Editing a nanobody against a Bacillota helix-turn-helix domain

The target is a helix-turn-helix domain from Bacillota, with the sequence: MIKTIRVMLISDNKQKTKLFQYANAARFAYNWALGREKENYVKGGKFISDANLRKKFTKLKKTDGYLWLNDVSNNVPKQAIKDACDSYKRFFKGIAGYPKFKSRKYAVPSFYQDNIKIQFTDTHVKVEGFAASKKKNKQKLN

The starting binder is a nanobody, numbered sequentially along its chain: QVQLQESGGGLVQAGGSLRLSCAASGNTDSIYAIGWYRQAPGKEREFVAAISRLGSTRYADSVKGRFTISRDNAKNTVYLQMNSLKPEDTAVYYCASDDKRYWGQGTQVTVSS

The two are predicted to dock like this:
């Protein structure tokens, strides 16, 4: 399996807006999941699985402050929540330092879609994946 | 800072229609959705409808089928089309950002029998 990296110019303002909204949703879901694990741990609760956090996140999306989370593919928050849980697991195992919340200012805008990592700036998008089929590596943002 | 400004309220007979507008100005980059809320005298403020930047919508059960929320992103304006109005719809209507940090001043809607 071959790692594929593509770097492209962002020439469409609509696409740029979608990319940043996807990255913002990923960062929110990551930080939300870390927050839920921290609060639960402080209260003496057991570690919450990513599956259970996803159920809670689905309920969150139905409240008035979170309608915008429905604008992105469900796989975006799903992967972000999994990454937060994995970060917490590595901390408890002593493999990594305490998980840090992601800031808008310092975090590289990024998200995963269908096992493809997408990172970007105001001008360029980097697409990183594993080539088994070109159709999978060029999936359209929703 | 973000400013939200409502307009379009007024007095209307039952069964009539009104269209409310919420114009957003200032640094709106962090605003991903705008919602409408209403408060009748002596009651708690309640959710009416919301629309996201990319067009997802949600409605309170009490207004489904009668109210339609829409937006014009070029004008940074959200509209609430209110049809088949009832006296129970009488309230001050507020628009607000998704994080509820920014609120408009409110516009009165009065539905007479």
């Amino acid at each position: 399996m071959i790692k594929t990296i593509r770097v492209m110019l962002i020439s469409d303002n609509k696409q740029k807006t979608k990319l940043f909204q996807y990255a913002n949703a990923a960062r929110f879901a990551y930080n939300w999941a870390l927050g839920r694990e921290k609060e639960n741990y402080v209260k003496g609760g057991k570690f919450i699985s990513d599956a259970n956090l996803r159920k809670k996140f689905t309920k969150l999306k139905k409240t008035d402050g979170y309608l915008w989370l429905n604008d992105v593919s469900n796989n975006v928050p799903k992967q972000a929540i999994k990454d937060a849980c994995d970060s917490y697991k590595r901390f408890f195992k002593g493999i990594a330092g305490y998980p840090k919340f992601k800031s808008r200012k310092y975090a590289v805008p990024s998200f995963y879609q269908d096992n493809i990592k997408i990172q970007f700036t105001d001008t360029h998008v980097k697409v990183e994946g594993f080539a088994a089929s070109k159709k999978k590596n060029k999936q359209k943002l929703n | 800072q973000v400013q939200l400004q409502e307009s379009g309220g007024g007095l209307v007979q039952a069964g009539g229609s009104l269209r409310l507008s919420c114009a957003a100005s200032g640094n709106t980059d962090s605003i991903y959705a705008i919602g409408w809320y209403r408060q009748a005298p002596g009651k708690e403020r309640e959710f009416v409808a919301a629309i996201s930047r990319l067009g997802s919508t949600r409605y309170a059960d009490s207004v489904k089928g009668r109210f339609t929320i829409s937006r014009d992103n070029a004008k940074n304006t959200v509209y609430l089309q209110m049809n088949s109005l009832k006296p129970e719809d009488t309230a001050v209507y507020y628009c607000a950002s998704d994080d509820k940090r920014y609120w408009g001043q409110g516009t009165q809607v009065t539905v007479s029998s």

Every structure and every effect on binding described here is a computer prediction, and none has been measured.

Step 1 applies D29S+R58K+K100G to the binder, and the modelled interaction gets weaker. In the starting design, R58 of CDR2 donates a hydrogen bond to the backbone of target K62 and lies against target T63 and L67. K100 of CDR3 forms a salt bridge with target D64, while D29 of CDR1 has no lasting partner. The variant cannot be placed reliably on the target. Removing the salt bridge is a plausible cause, though the three edits cannot be separated. The starting design is kept.

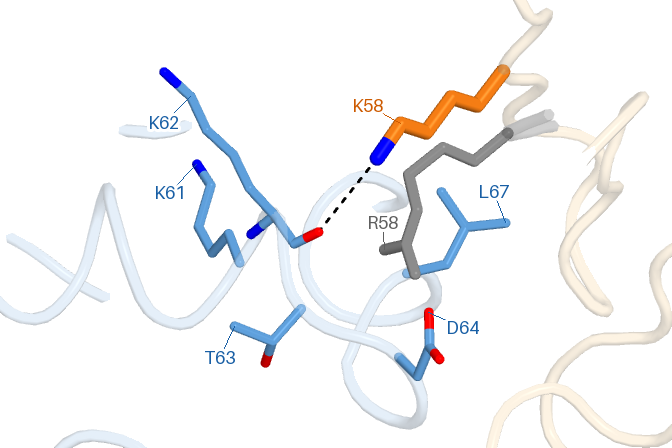
R58K near target K62, T63 and L67, with the old side chain in gray, the new one in orange and target residues in blue. Here and below, any dashes link polar atoms that lie close in one sampled model; only those that persist from model to model count as bonds in the text.

Step 2, D29N+R53N+S56N, is superior to the starting design by the score. Binder position 29 still makes no stable contact. In CDR2, R53 only grazed target T17, Q21 and D71, whereas N53 has a backbone hydrogen bond to D71. Binder N56, like the serine before it, rests on target L67 and hydrogen bonds to D71. Elsewhere, binder R58 settles against target K62, and binder D98 against target W68. The loops may simply sit better, but no single edit can take the credit. All three are carried forward.

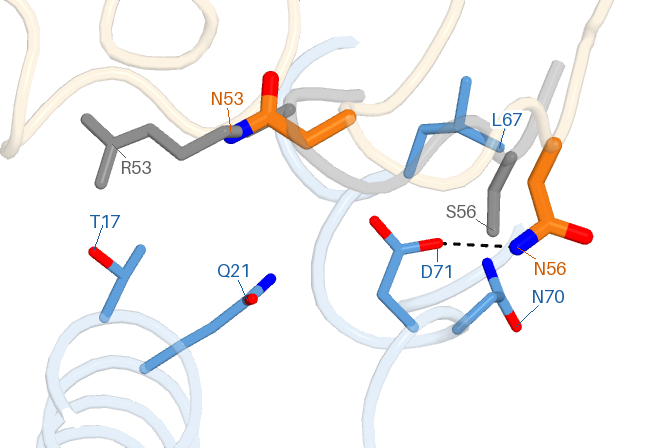
S56N and R53N with target T17, Q21, L67, N70 and D71.

Step 3 makes R58K alone and comes out about level with the best design so far. Lysine preserves the hydrogen bond to the backbone of target K62 but gives up arginine's packing against K62, T63 and L67. The binder's framework residue Y37 also stops pressing against target D64. These losses cost surprisingly little, and the edit is not adopted.

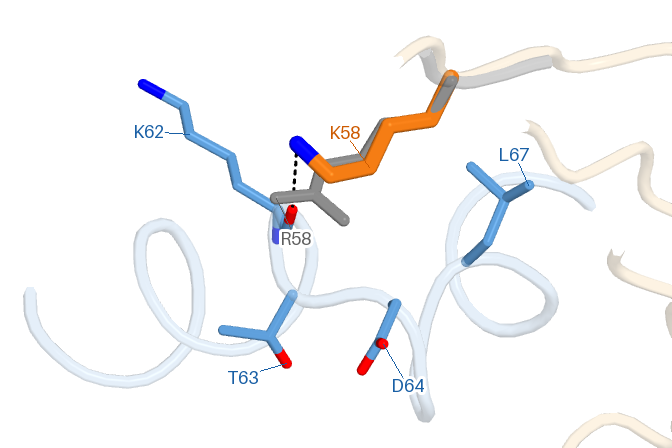
R58K beside target K62, T63, D64 and L67.

With R58L in step 4, the modelled interaction gets stronger. Leucine cannot make arginine's hydrogen bond, yet it still lies against target K62, T63 and L67, and binder N56 gains contact with target N70. This patch offers a leucine, a threonine methyl group and the hydrocarbon stem of a lysine. A compact nonpolar side chain can probably cover these without the cost of drawing a charge out of water. L58 joins the best design so far.

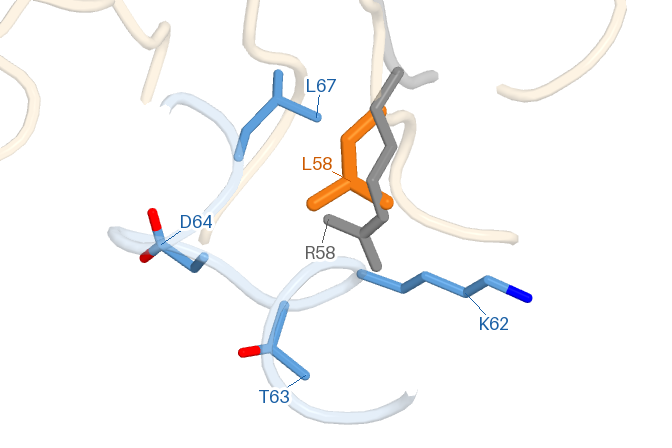
R58L with target K62, T63, D64 and L67.

Step 5 combines S52A+L54R+L58Y, and the result is far inferior by the score. Beforehand, binder S52 touches target L67 and hydrogen bonds to target D71, while binder L54 rests on D71 and bonds to it through the backbone. Afterwards, no dependable binding arrangement emerges. Alanine removes a bonding hydroxyl, arginine replaces a nonpolar group with a charge, and tyrosine brings a broad ring to the patch that L58 covered. Any of these could be responsible, and all are discarded.

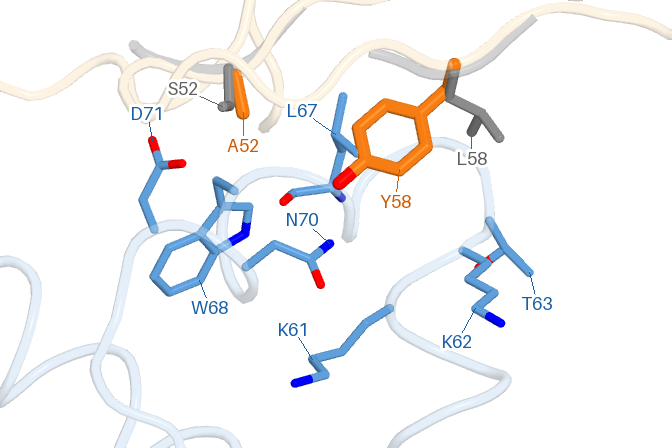
L58Y and S52A, with the variant laid onto the earlier design's pose, near target K62, T63, L67, W68 and D71.

In step 6, L58H makes the modelled interaction much weaker. Leucine's fit against target K62, T63 and L67 gives way to a complex whose geometry is uncertain. Since arginine and lysine are both accommodated here, polarity alone is an unlikely explanation. The rigid, flat ring may fit poorly where an aliphatic chain can adapt, which would also agree with the tyrosine result in step 5. Leucine stays.

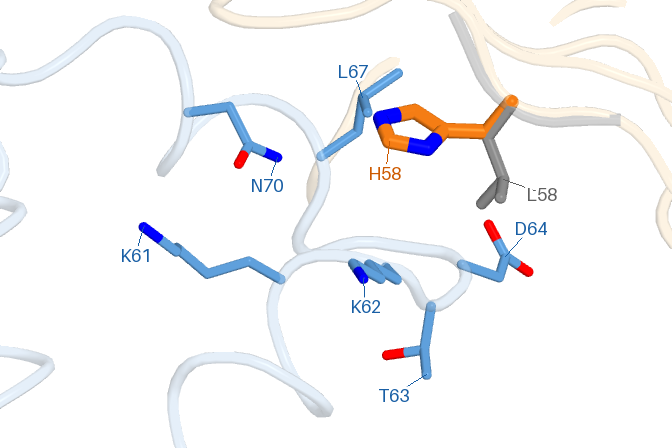
L58H, with the variant laid onto the earlier design's pose, among target K62, T63, D64, L67 and N70.

Step 7 introduces D99S in CDR3, which proves superior by the score. Neither aspartate nor serine makes a persistent contact with the target, so the contacts do not explain the gain. Removing a negative charge between binder D98 and K100 might alter the loop's shape or ease its approach to target D64, but this is conjecture. S99 is carried forward.

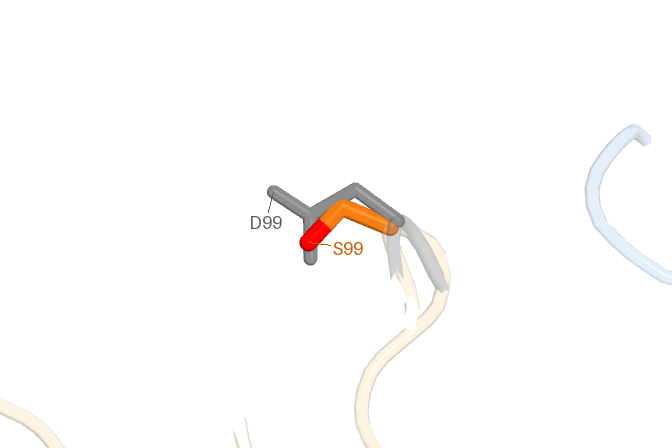
D99S, with no target residue close enough to be drawn.

Step 8 tries L54H, and the modelled interaction becomes far weaker. L54 has both a backbone hydrogen bond and close packing with target D71, whereas the histidine variant finds no convincing position on the target. Histidine has the same backbone atoms to offer, so the side chain evidently matters. Leucine's shape or nonpolar surface may help seat this turn of CDR2 around D71. The edit is dropped.

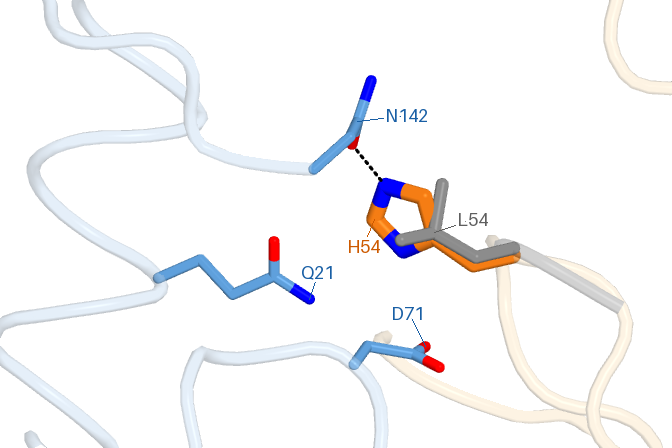
L54H with target Q21, D71 and N142.

N53I, in step 9, leaves the modelled interaction essentially unchanged. Isoleucine makes the same backbone hydrogen bond to target D71 as asparagine does. A contact made by the main chain can survive a switch from a polar to a nonpolar side chain, provided the loop holds its shape, and that appears to happen here. The best design so far retains N53.

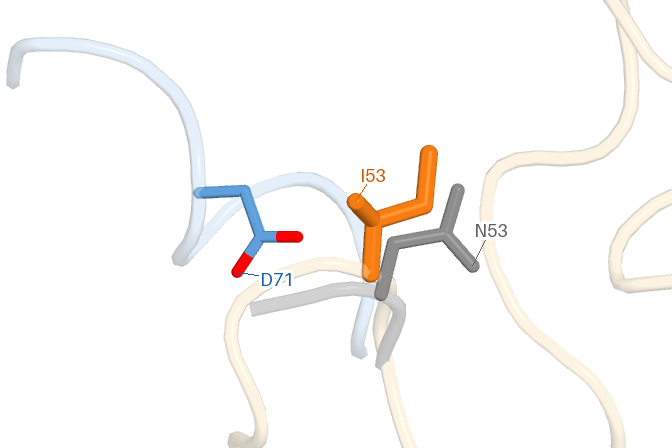
N53I beside target D71.

Step 10, N53R+T57Y+R101D, is inferior by the score, and by a wide margin. Binder position 53 keeps its backbone bond to target D71, and tyrosine at 57 only brushes target L67, as threonine did. In CDR3, R101 sat near the like-charged target R104, while D101 has no regular partner. Reversing the charge thus removes a possible repulsion without creating a salt bridge. These contacts do not account for so large a loss, and none of the edits is kept.

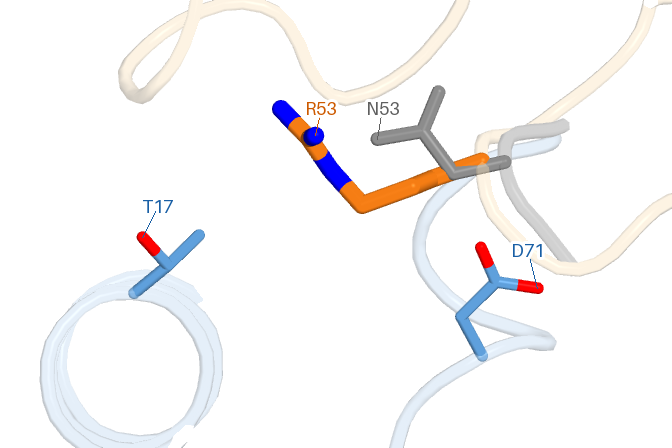
N53R with target T17 and D71.

Step 11 makes Y32E in CDR1, giving a much weaker modelled interaction. Tyrosine lies against target Q21 and W68 and hydrogen bonds to target N24. Glutamate still reaches Q21 and W68 but loses that bond, and a new one from binder N56 to the backbone of target N70 does not compensate. A carboxylate is probably a poor substitute for an aromatic ring beside tryptophan, especially if it is partly shielded from water. Y32 remains.

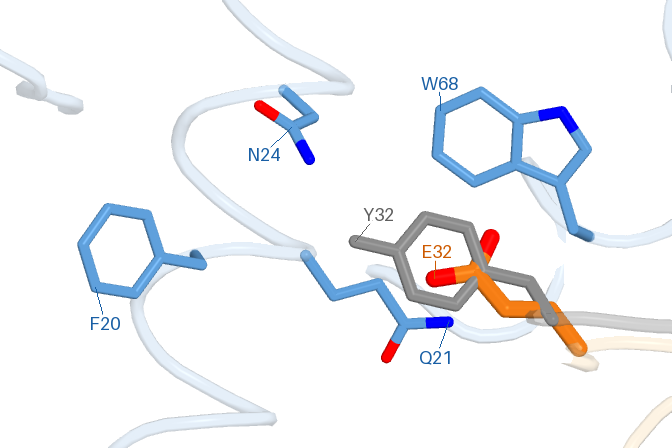
Y32E among target F20, Q21, N24 and W68.

The edits of step 12 are I51L+T57F+K100R, and the variant is inferior by the score. Binder positions 51 and 57 skim target L67 both before and after, and arginine maintains the salt bridge with target D64. The losses appear elsewhere, as binder Y37 no longer fits closely against target D64, nor binder L58 against target K62. The reshaped side chains may nudge their neighbors out of place, though which one does so is unknown. The set is rejected.

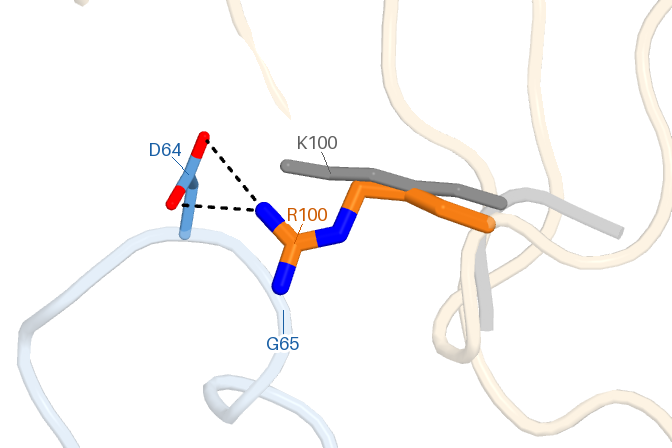
K100R with target D64 and G65.

Under N53H+L54K+K100Y in step 13, the modelled interaction weakens sharply. Binder positions 53 and 54 keep their backbone bonds to target D71, and K54 even adds a hydrogen bond to that residue's backbone. However, binder Y100 offers target D64 only a hydrogen bond in place of the salt bridge, and the binder shifts on the target. Losing the charge pair or the leucine may outweigh the added bond. The best design so far stands.

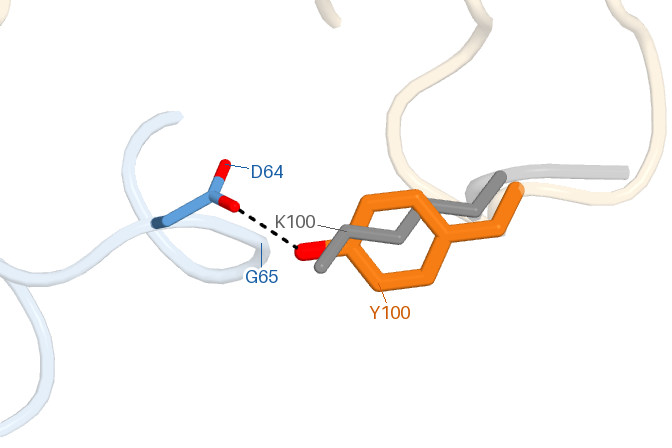
K100Y with target D64 and G65.

Step 14, N56S, restores the original serine and is neither superior nor inferior by the score. Serine still rests on target L67 but lacks asparagine's contact with target N70 and, in this background, its hydrogen bond to D71. Meanwhile binder N29 gains a hydrogen bond to target T17, which may offset the losses. N56 is retained.

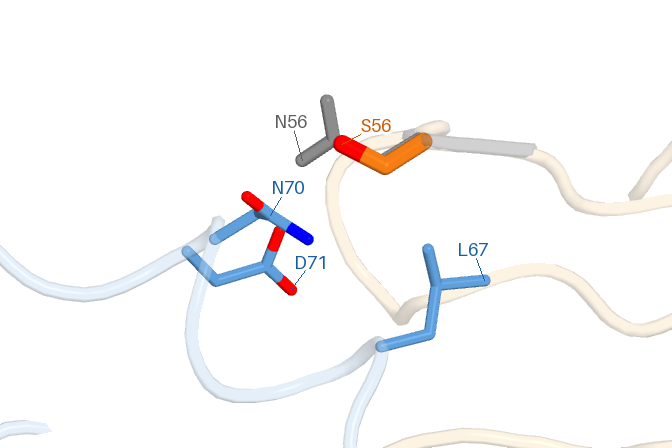
N56S beside target L67, N70 and D71.

Step 15 makes L58K, and the modelled interaction gets weaker. Lysine hydrogen bonds to the backbone of target K62 and still touches L67, but it loses leucine's packing against K62 and T63. Binder N56 also parts from target N70. This agrees with steps 3 and 4, suggesting that covering the patch is worth more than bonding to its backbone. The edit is not kept.

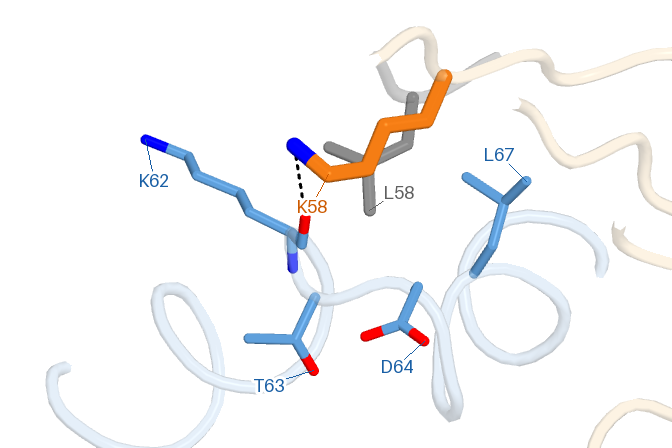
L58K with target K62, T63, D64 and L67.

The best design overall is the one from step 7, carrying D29N+R53N+S56N+R58L+D99S. It is far superior to the start by the score, and its interface is predicted with moderate confidence. Its sequence is: QVQLQESGGGLVQAGGSLRLSCAASGNTNSIYAIGWYRQAPGKEREFVAAISNLGNTLYADSVKGRFTISRDNAKNTVYLQMNSLKPEDTAVYYCASDSKRYWGQGTQVTVSS

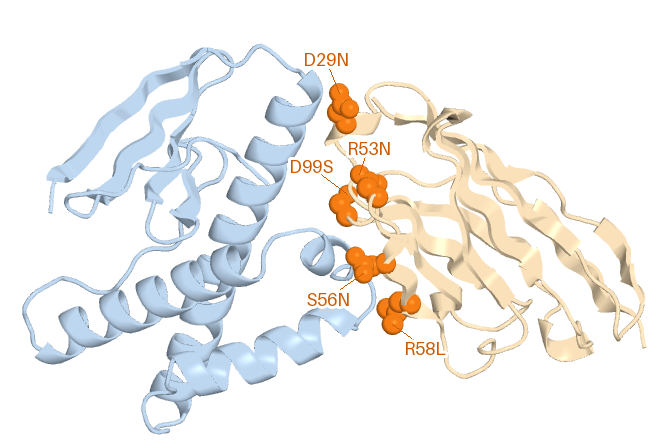
The whole final complex, with the target in pale blue, the binder in pale orange and the side chains that differ from the start as orange spheres.

Against this target, the predictions favor a CDR2 that gathers hydrogen bonds around target D71, through binder S52, N56 and the backbone at 53 and 54. Binder position 53 accepts asparagine or isoleucine, and 56 accepts asparagine or serine, while leucine fares best of the residues tried at 54. At 58 they favor leucine over a long, charged side chain for covering target K62, T63 and L67.

Outside CDR2, the favored binder has tyrosine at 32 facing target Q21, N24 and W68, and serine in preference to aspartate at 99. It meets target D64 with the framework aromatics Y37 and F47 and the positive charge of K100, although none of these three is tested alone. The clearest things to avoid in the binder are histidine at 54 or 58 and glutamate at 32. Aromatic residues at 57 and replacements for K100 also call for caution, but that evidence comes only from combined edits.